# Side-chain swaps in an antibody Fv against very short patch repair protein

The surface this Fv covered on bacterial very short patch repair protein was mostly helical, with some loop and strand. It mixed exposed aromatic and aliphatic side chains with acidic and basic ones.

Target sequence: MDNLTPSQRTKNMKAIRSSETKIEQTLRKALWHEGIRYRKNYNKLIGKPDIVITKHKIAIFCDGDFWHGKNDCEEKINSNRKFWIEKIKQNKERDLNITLTLRDQGWTVLRFWETDIKTDLQSCIKEILKHINK

Starting Fv: VH: EVQLVQSGAEVKKPGESLKISCKGSGYIFTLGRIAWVRQMPGKGLEWMGMIYPSSGITRYSPSFQGQVTISADKSITTAYLQWSSLKASDTAMYYCARFSTLAPIPYDYWGQGTLVTVSS VL: DIVMTQTPLSSPVTLGQPASISCRSSQSLVALGGLSLLSWLQQRPGQPPRLLIYKAFLQASGVPDRFSGSGAGTDFTLKISRVEAEDVGVYYCMQYYKPPFTFGGGTKVEIK

Predicted complex (target, then binder):
């Protein structure tokens, strides 16, 4: 059962966001090298996509299960079971709604997870380029 | 609800071609990846490869690279597994499975299977 | 390729008693953020596989609480706290850390 206090929950959420920024930076750097112009921190879209290519109406989400640092031991991660189950369920429902809303607004929504970016970055770039060039 | 519905059982002779299908419904097809998994009679599971339906990009297990073709038609939310020339050793059950990118969750839904029998 | 090794090969269990299945990977499955990308699948006789557990310990939708996963890195365990007749089948672990994704050899759970 999840026994996290509100303070502990806040700490865990900060750690998750920190790790996600690193994955986002990897993909952004690769887009940079391809000469693709994009926006980060584009507040005009629901869901605050990690990368927005406004010219082509492409919204990109970098999805991952981030848990901060080597000082957060495996015991802490496992004790957060109920917290993670509930959070993932809520995020899945929210992300689906965001995706449907953006598609209704004419956006192409692409979602990449951390292992795609870490282990097959070129396929991620190829997918983005296919939507730019079509 | 998410469903993956596969084409029916096939009985073939060595050397014949075959294309089996996996139709997805109940989700945004381009946000789910489709993998194909082989199960030989009485044996375990083998990952054959997967396709990203949005782009058509495929990844194959080295054991299956060049042996089969995985494809998709996103207009009808369908993935395919295809042989140009079947062998008796291709006799197996073939499953498709979805990898949801939303959470992400690996292979949270599976097709019912397509039995392929190849005998002379 | 990441090799997945399961034990035991067969686990006969009395109804209502626990079952425990082990899985070991040839390399660490720990992703960025510390969670291990390990799944457990159930295949009942004559049926397709069904996802039970992902990220080593998270129950998939609709999976009863009697199924629990534990472990991290290279060593993982699936436990069934009270085996029921419907739990008969073959259980597989699967890594999804990097392609090609690979399965353990399977563990047959049957009622004694």

All structures and binding outcomes here were computed, not measured. Binder residues are marked HC (heavy chain) or LC (light chain), and unmarked residues belong to the target. Numbering runs sequentially along each chain and follows no antibody scheme.

## Mutant 1: HC Leu31→Trp + HC Tyr52→Arg

HC Leu31 in CDR-H1 rested on target Thr99, while HC Tyr52 in CDR-H2 grazed Asp116, Asp120 and Glu127. The prediction classified this mutant as strongly affinity-reducing relative to the start.

No reliable pose emerged. Arginine might seem suited to those acidic neighbours, but either swap could have spoiled the fit.

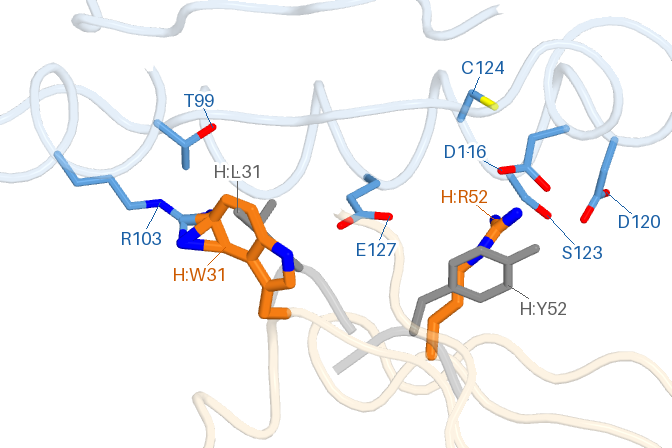
HC Leu31→Trp + HC Tyr52→Arg near target Thr99, Asp116, Asp120 and Glu127, with old side chains gray, new ones orange and target residues blue. Only one of the repeated predictions is pictured each time, with dashes for its possible hydrogen bonds; the text follows the consensus of the predictions, so the two can differ.

## Mutant 2: LC Phe57→Ile

LC Phe57 in CDR-L2 lay against target Ile77, Arg81 and Trp84, with a backbone hydrogen bond to Arg81. The takeaway for this swap: predicted binding deteriorated sharply.

The Fv could no longer be placed with confidence. Isoleucine is also hydrophobic, so the broad, flat ring probably mattered.

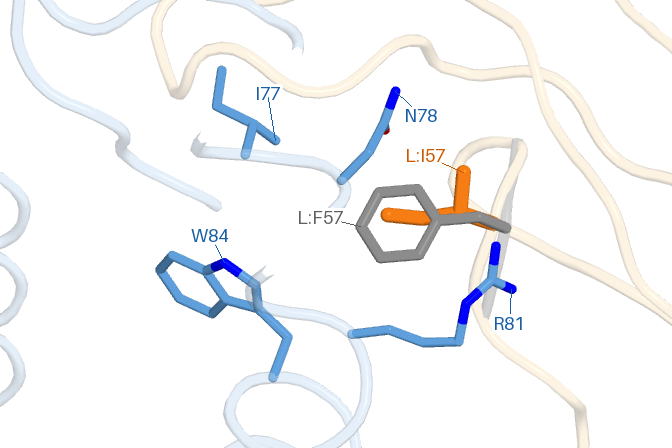
LC Phe57→Ile, overlaid on the earlier pose, with target Ile77, Arg81 and Trp84.

## Mutant 3: HC Tyr52→Trp + HC Ile57→Val + HC Pro104→Asn

HC Tyr52 only brushed its acidic neighbours, nearby HC Ile57 touched target Lys126, and HC Pro104 in CDR-H3 sat on Trp113. Versus the running best, this mutant was predicted to bind better, and all three swaps were carried forward.

HC Trp52 packed against Phe112 and Glu127, HC Val57 reached Lys126 and Lys130, and HC Asn104 stayed on Trp113. HC Ser55 also gained a hydrogen bond to Glu127. The larger indole plausibly filled space that tyrosine left open, though this mutant could not separate the swaps.

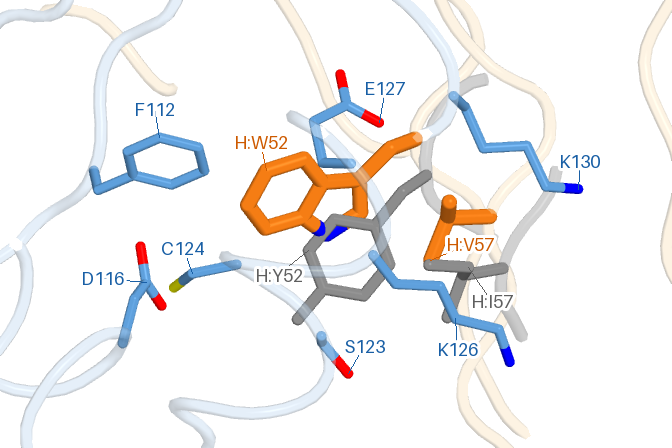
HC Tyr52→Trp + HC Ile57→Val with target Phe112, Lys126, Glu127 and Lys130.

## Mutant 4: LC Leu37→Ala + LC Leu58→Ile + LC Pro99→Arg

The original residues, one in each light-chain CDR, touched target Thr115, Ile85 and Asp120, respectively. The computed classification was strongly affinity-reducing.

LC Arg99 formed salt bridges with Asp116 and Asp120, and LC Ile58 kept Ile85, but LC Ala37 lost steady contact. The heavy chain already paired with both aspartates in the starting design, so extra bridges may have added too little to offset lost packing.

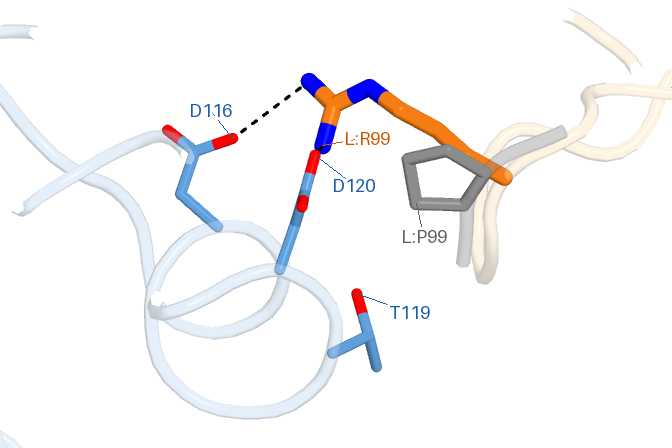
LC Pro99→Arg with target Asp116, Thr119 and Asp120.

## Mutant 5: HC Ala103→Ser + HC Asn104→Gly

In CDR-H3, HC Ala103 leaned on target Lys92 and HC Asn104 on Trp113. The takeaway for this pair: modelled binding deteriorated.

HC Ser103 still met Lys92, but HC Gly104 hardly reached Trp113. Glycine may have both uncovered the indole and loosened the loop.

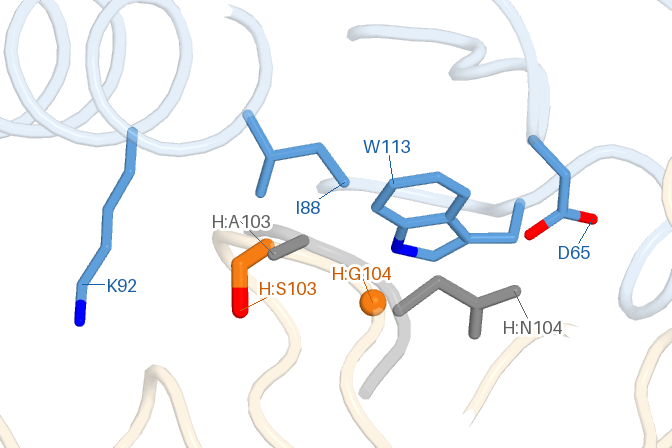
HC Ala103→Ser + HC Asn104→Gly with target Lys92 and Trp113.

## Mutant 6: HC Trp52→Met + LC Lys55→Glu + LC Tyr97→Phe

HC Trp52 contacted target Phe112 and Glu127, and LC Lys55 in CDR-L2 paired with Asp65. LC Tyr97 in CDR-L3 touched Thr115 and Thr119, hydrogen-bonding to Lys118 and, through backbone, to Thr119. Versus the running best, the mutant was predicted to bind far worse.

HC Met52 merely grazed Glu127, LC Glu55 bridged to Lys92 instead of Asp65, and LC Phe97, lacking the hydroxyl, held only Thr115. Any of these changes could have contributed.

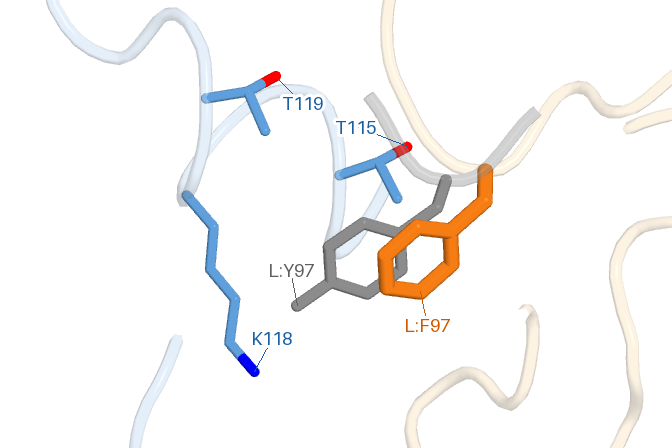
LC Tyr97→Phe with target Thr115, Lys118 and Thr119.

## Mutant 7: HC Ser54→His + HC Leu102→Lys + HC Asn104→Val

HC Ser54 in CDR-H2 hydrogen-bonded to target His131. In CDR-H3, HC Leu102 nestled against Lys92, Asp95 and Leu96, and HC Asn104 met Trp113. This mutant's predicted class was strongly affinity-reducing.

Without a dependable pose, the cause stayed uncertain. A new positive charge beside Lys92 and crowding near His131 were both plausible.

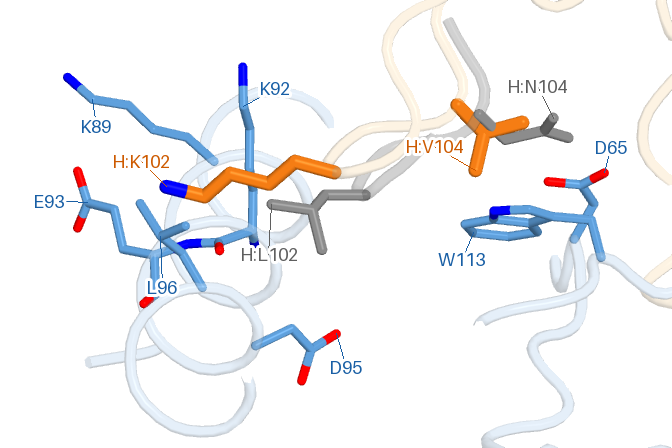
HC Leu102→Lys + HC Asn104→Val, overlaid on the earlier pose, with target Lys92, Asp95, Leu96 and Trp113.

## Mutant 8: HC Arg33→Asp + LC Tyr54→Met

HC Arg33 in CDR-H1 made a salt bridge with target Asp116, while framework LC Tyr54 skimmed Ile88. The takeaway here: expected binding fell steeply.

The complex had no trustworthy pose. Turning an ion pair into two facing carboxylates was the likelier cause, although neither swap was tested alone.

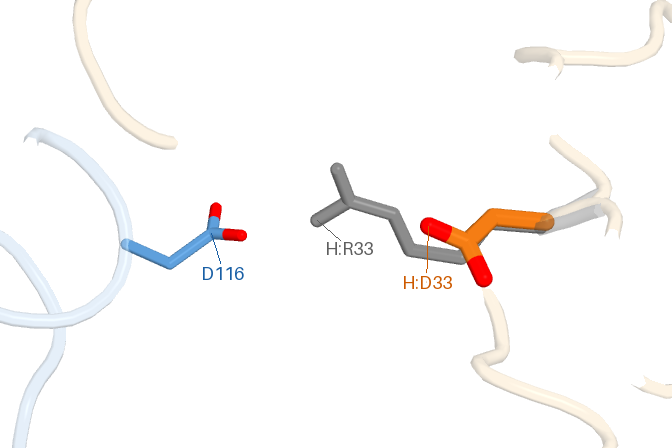
HC Arg33→Asp, overlaid on the earlier pose, with target Asp116.

## Mutant 9: LC Ala31→Gly

LC Ala31 in CDR-L1 made only glancing contact with target Asp65, Glu114 and Thr115. Versus the running best, this mutant was predicted to bind about equally well, and it was not kept.

LC Gly31 still brushed Thr115, and the backbone hydrogen bond of LC Leu32 moved from Glu114 to Thr115. The methyl group apparently contributed little.

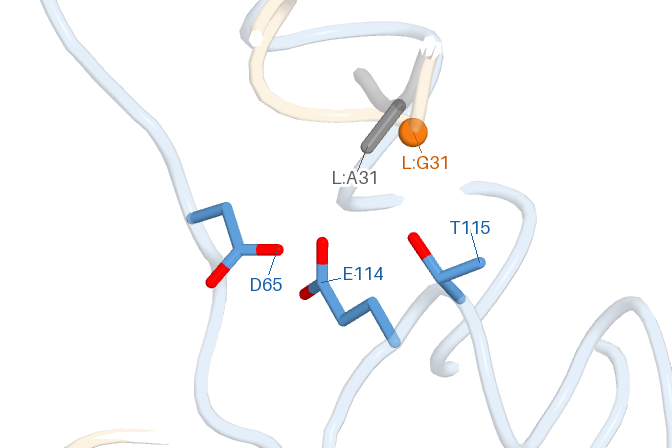
LC Ala31→Gly with target Asp65, Glu114 and Thr115.

## Mutant 10: HC Ala103→Ser + LC Pro99→Ser

HC Ala103 sat against target Lys92, and LC Pro99 against Asp120. The pair was computed to be affinity-reducing.

HC Ser103 only skimmed Lys92 and Trp113, LC Ser99 had no lasting contact, and LC Tyr97 and LC Lys98 stopped packing against Thr119. Proline may have been holding CDR-L3 in shape.

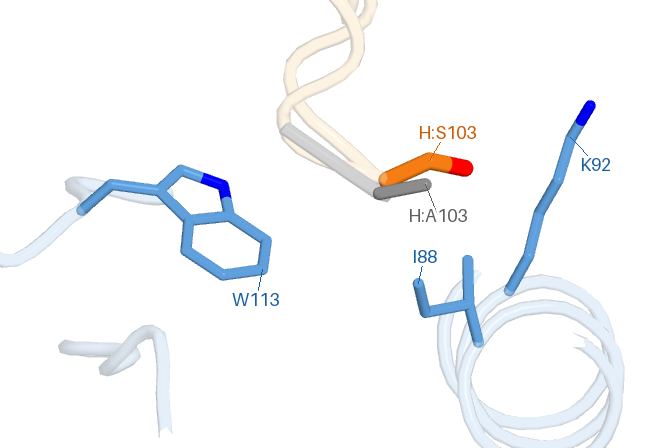
HC Ala103→Ser with target Ile88, Lys92 and Trp113.

## Mutant 11: HC Trp52→Met

This swap alone replaced the indole lying against target Phe112 and Glu127. The takeaway: predicted binding deteriorated badly.

No convincing pose remained. A flexible hydrophobic chain seemingly could not replace the large, rigid ring, and this swap might have sufficed to explain mutant 6.

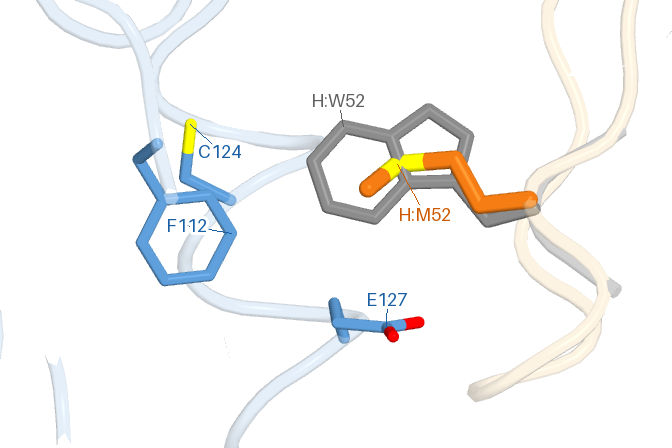
HC Trp52→Met, overlaid on the earlier pose, with target Phe112, Cys124 and Glu127.

## Mutant 12: HC Arg59→Lys + HC Ala103→Leu + HC Asn104→Asp

HC Arg59 in CDR-H2 formed a salt bridge with target Asp120, while HC Ala103 and HC Asn104 touched Lys92 and Trp113, respectively. Versus the running best, the mutant was modelled as binding far worse.

Its placement was too uncertain for contacts to explain why. Shorter reach toward Asp120, or added bulk or charge in CDR-H3, could have been responsible.

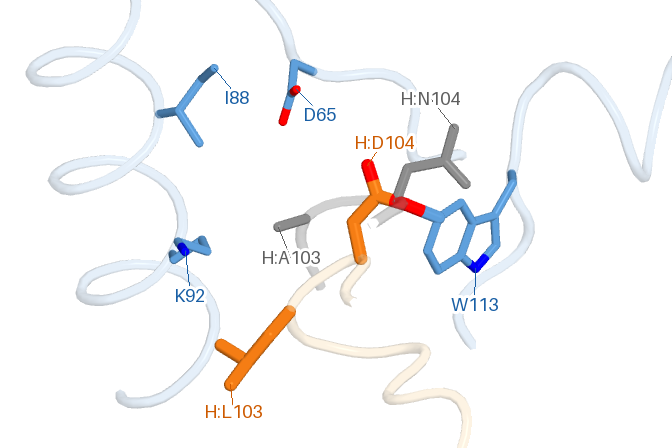
HC Ala103→Leu + HC Asn104→Asp with target Asp65, Ile88, Lys92 and Trp113.

## Mutant 13: LC Leu35→Phe

LC Leu35 in CDR-L1 packed only against target Asp65. The prediction classified this swap as affinity-enhancing, and the mutant became the running best.

LC Phe35 kept Asp65 and added Trp67 and Trp84, while LC Phe57 picked up Asn80. The ring probably spanned a gap to the tryptophans that leucine could not.

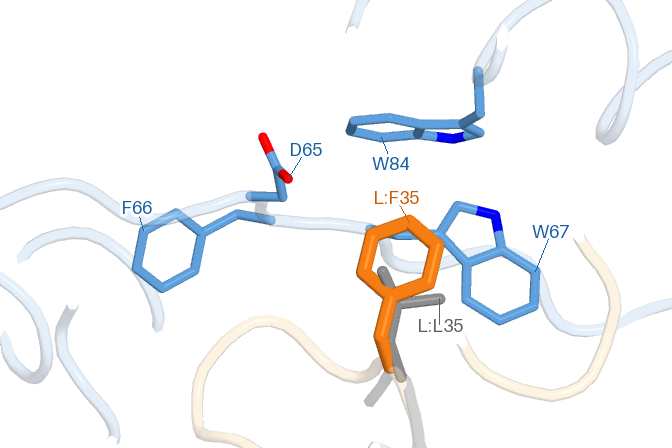
LC Leu35→Phe with target Asp65, Phe66, Trp67 and Trp84.

## Mutant 14: HC Arg33→Lys + HC Ser100→Asp

HC Arg33 paired with target Asp116, whereas HC Ser100 in CDR-H3 had no steady partner on the target. The takeaway for this pair: predicted binding improved, and both swaps were kept.

HC Lys33 preserved the Asp116 salt bridge, and HC Asp100 made a new one with Lys92. The added ion pair was a plausible reason, but the swaps were not tested separately.

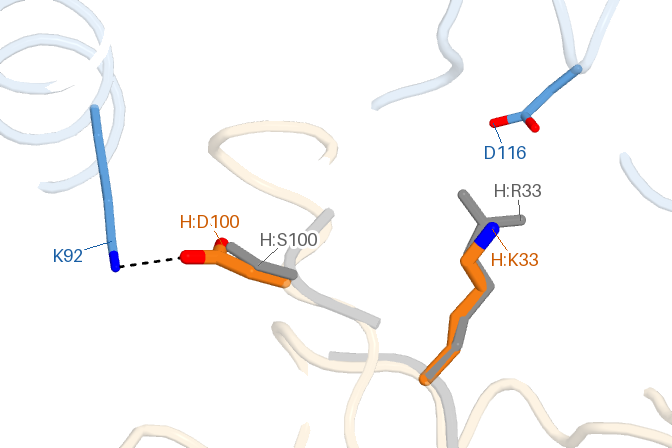
HC Arg33→Lys + HC Ser100→Asp with target Lys92 and Asp116.

## Mutant 15: LC Lys98→Asn

LC Lys98 in CDR-L3 lay along target Thr119. Versus the running best, this mutant was expected to bind worse.

LC Asn98 still touched Thr119, but LC Tyr97 lost its packing there, LC Lys55 left Ile88, and HC Trp52 lost a hydrogen bond to Glu127. The local contact explained little, so the whole Fv may have shifted.

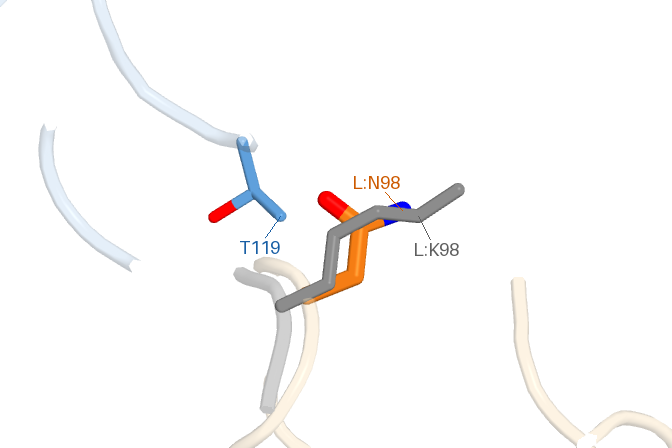
LC Lys98→Asn with target Thr119.

## Mutant 16: LC Phe35→Lys + LC Phe57→His

LC Phe35 covered target Asp65, Trp67 and Trp84, and LC Phe57 by now touched Trp67, Asn71, Asn80 and Arg81. The computed classification was affinity-reducing.

LC Lys35 only grazed Asp65 and Trp84, LC His57 touched just Ile77, and the backbone hydrogen bond between LC Gly33 and Trp67 disappeared. More polar side chains seemed a poorer match for this aromatic patch.

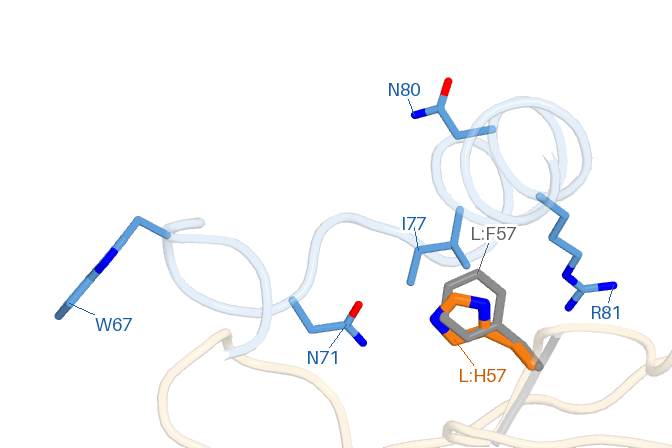
LC Phe57→His with target Trp67, Asn71, Ile77, Asn80 and Arg81.

## What this target wants from a binder

The overall best was mutant 14, predicted to bind far better than the start. It carried HC Arg33→Lys + HC Tyr52→Trp + HC Ile57→Val + HC Ser100→Asp + HC Pro104→Asn + LC Leu35→Phe.

Final Fv: VH: EVQLVQSGAEVKKPGESLKISCKGSGYIFTLGKIAWVRQMPGKGLEWMGMIWPSSGVTRYSPSFQGQVTISADKSITTAYLQWSSLKASDTAMYYCARFDTLANIPYDYWGQGTLVTVSS VL: DIVMTQTPLSSPVTLGQPASISCRSSQSLVALGGFSLLSWLQQRPGQPPRLLIYKAFLQASGVPDRFSGSGAGTDFTLKISRVEAEDVGVYYCMQYYKPPFTFGGGTKVEIK

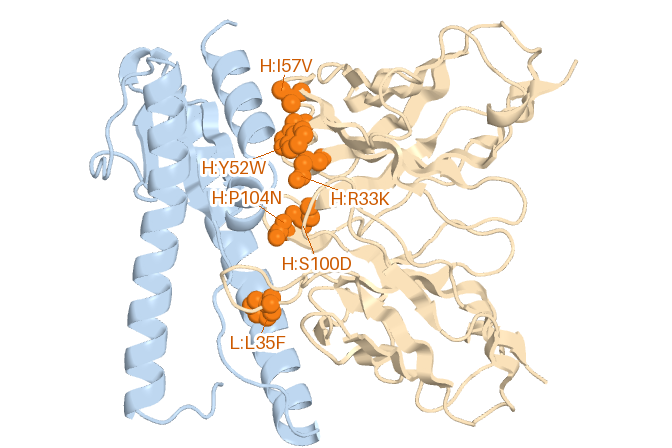
The final complex, with the target pale blue, the binder pale orange and side chains that differ from the start as orange spheres.

The predictions favored aromatic rings in two places: HC Trp52 against target Glu127, and LC Phe35 and LC Phe57 around Trp67, Arg81 and Trp84. Single swaps supported all three.

They also favored complementary charges: HC Lys33 with target Asp116, HC Arg59 with Asp120, LC Lys55 with Asp65, and HC Asp100 with Lys92. Packing came from HC Leu102 and a small HC Ala103 near Lys92, HC Asn104 on Trp113, and LC Tyr97, LC Lys98 and LC Pro99 along Thr115, Thr119 and Asp120. Most of this evidence came from combined swaps and was less certain.

The predictions argued against replacing those rings with aliphatic or polar side chains, reversing paired charges, and trimming contact residues in CDR-H3 or CDR-L3. Added salt bridges did not rescue mutants that also gave up packing.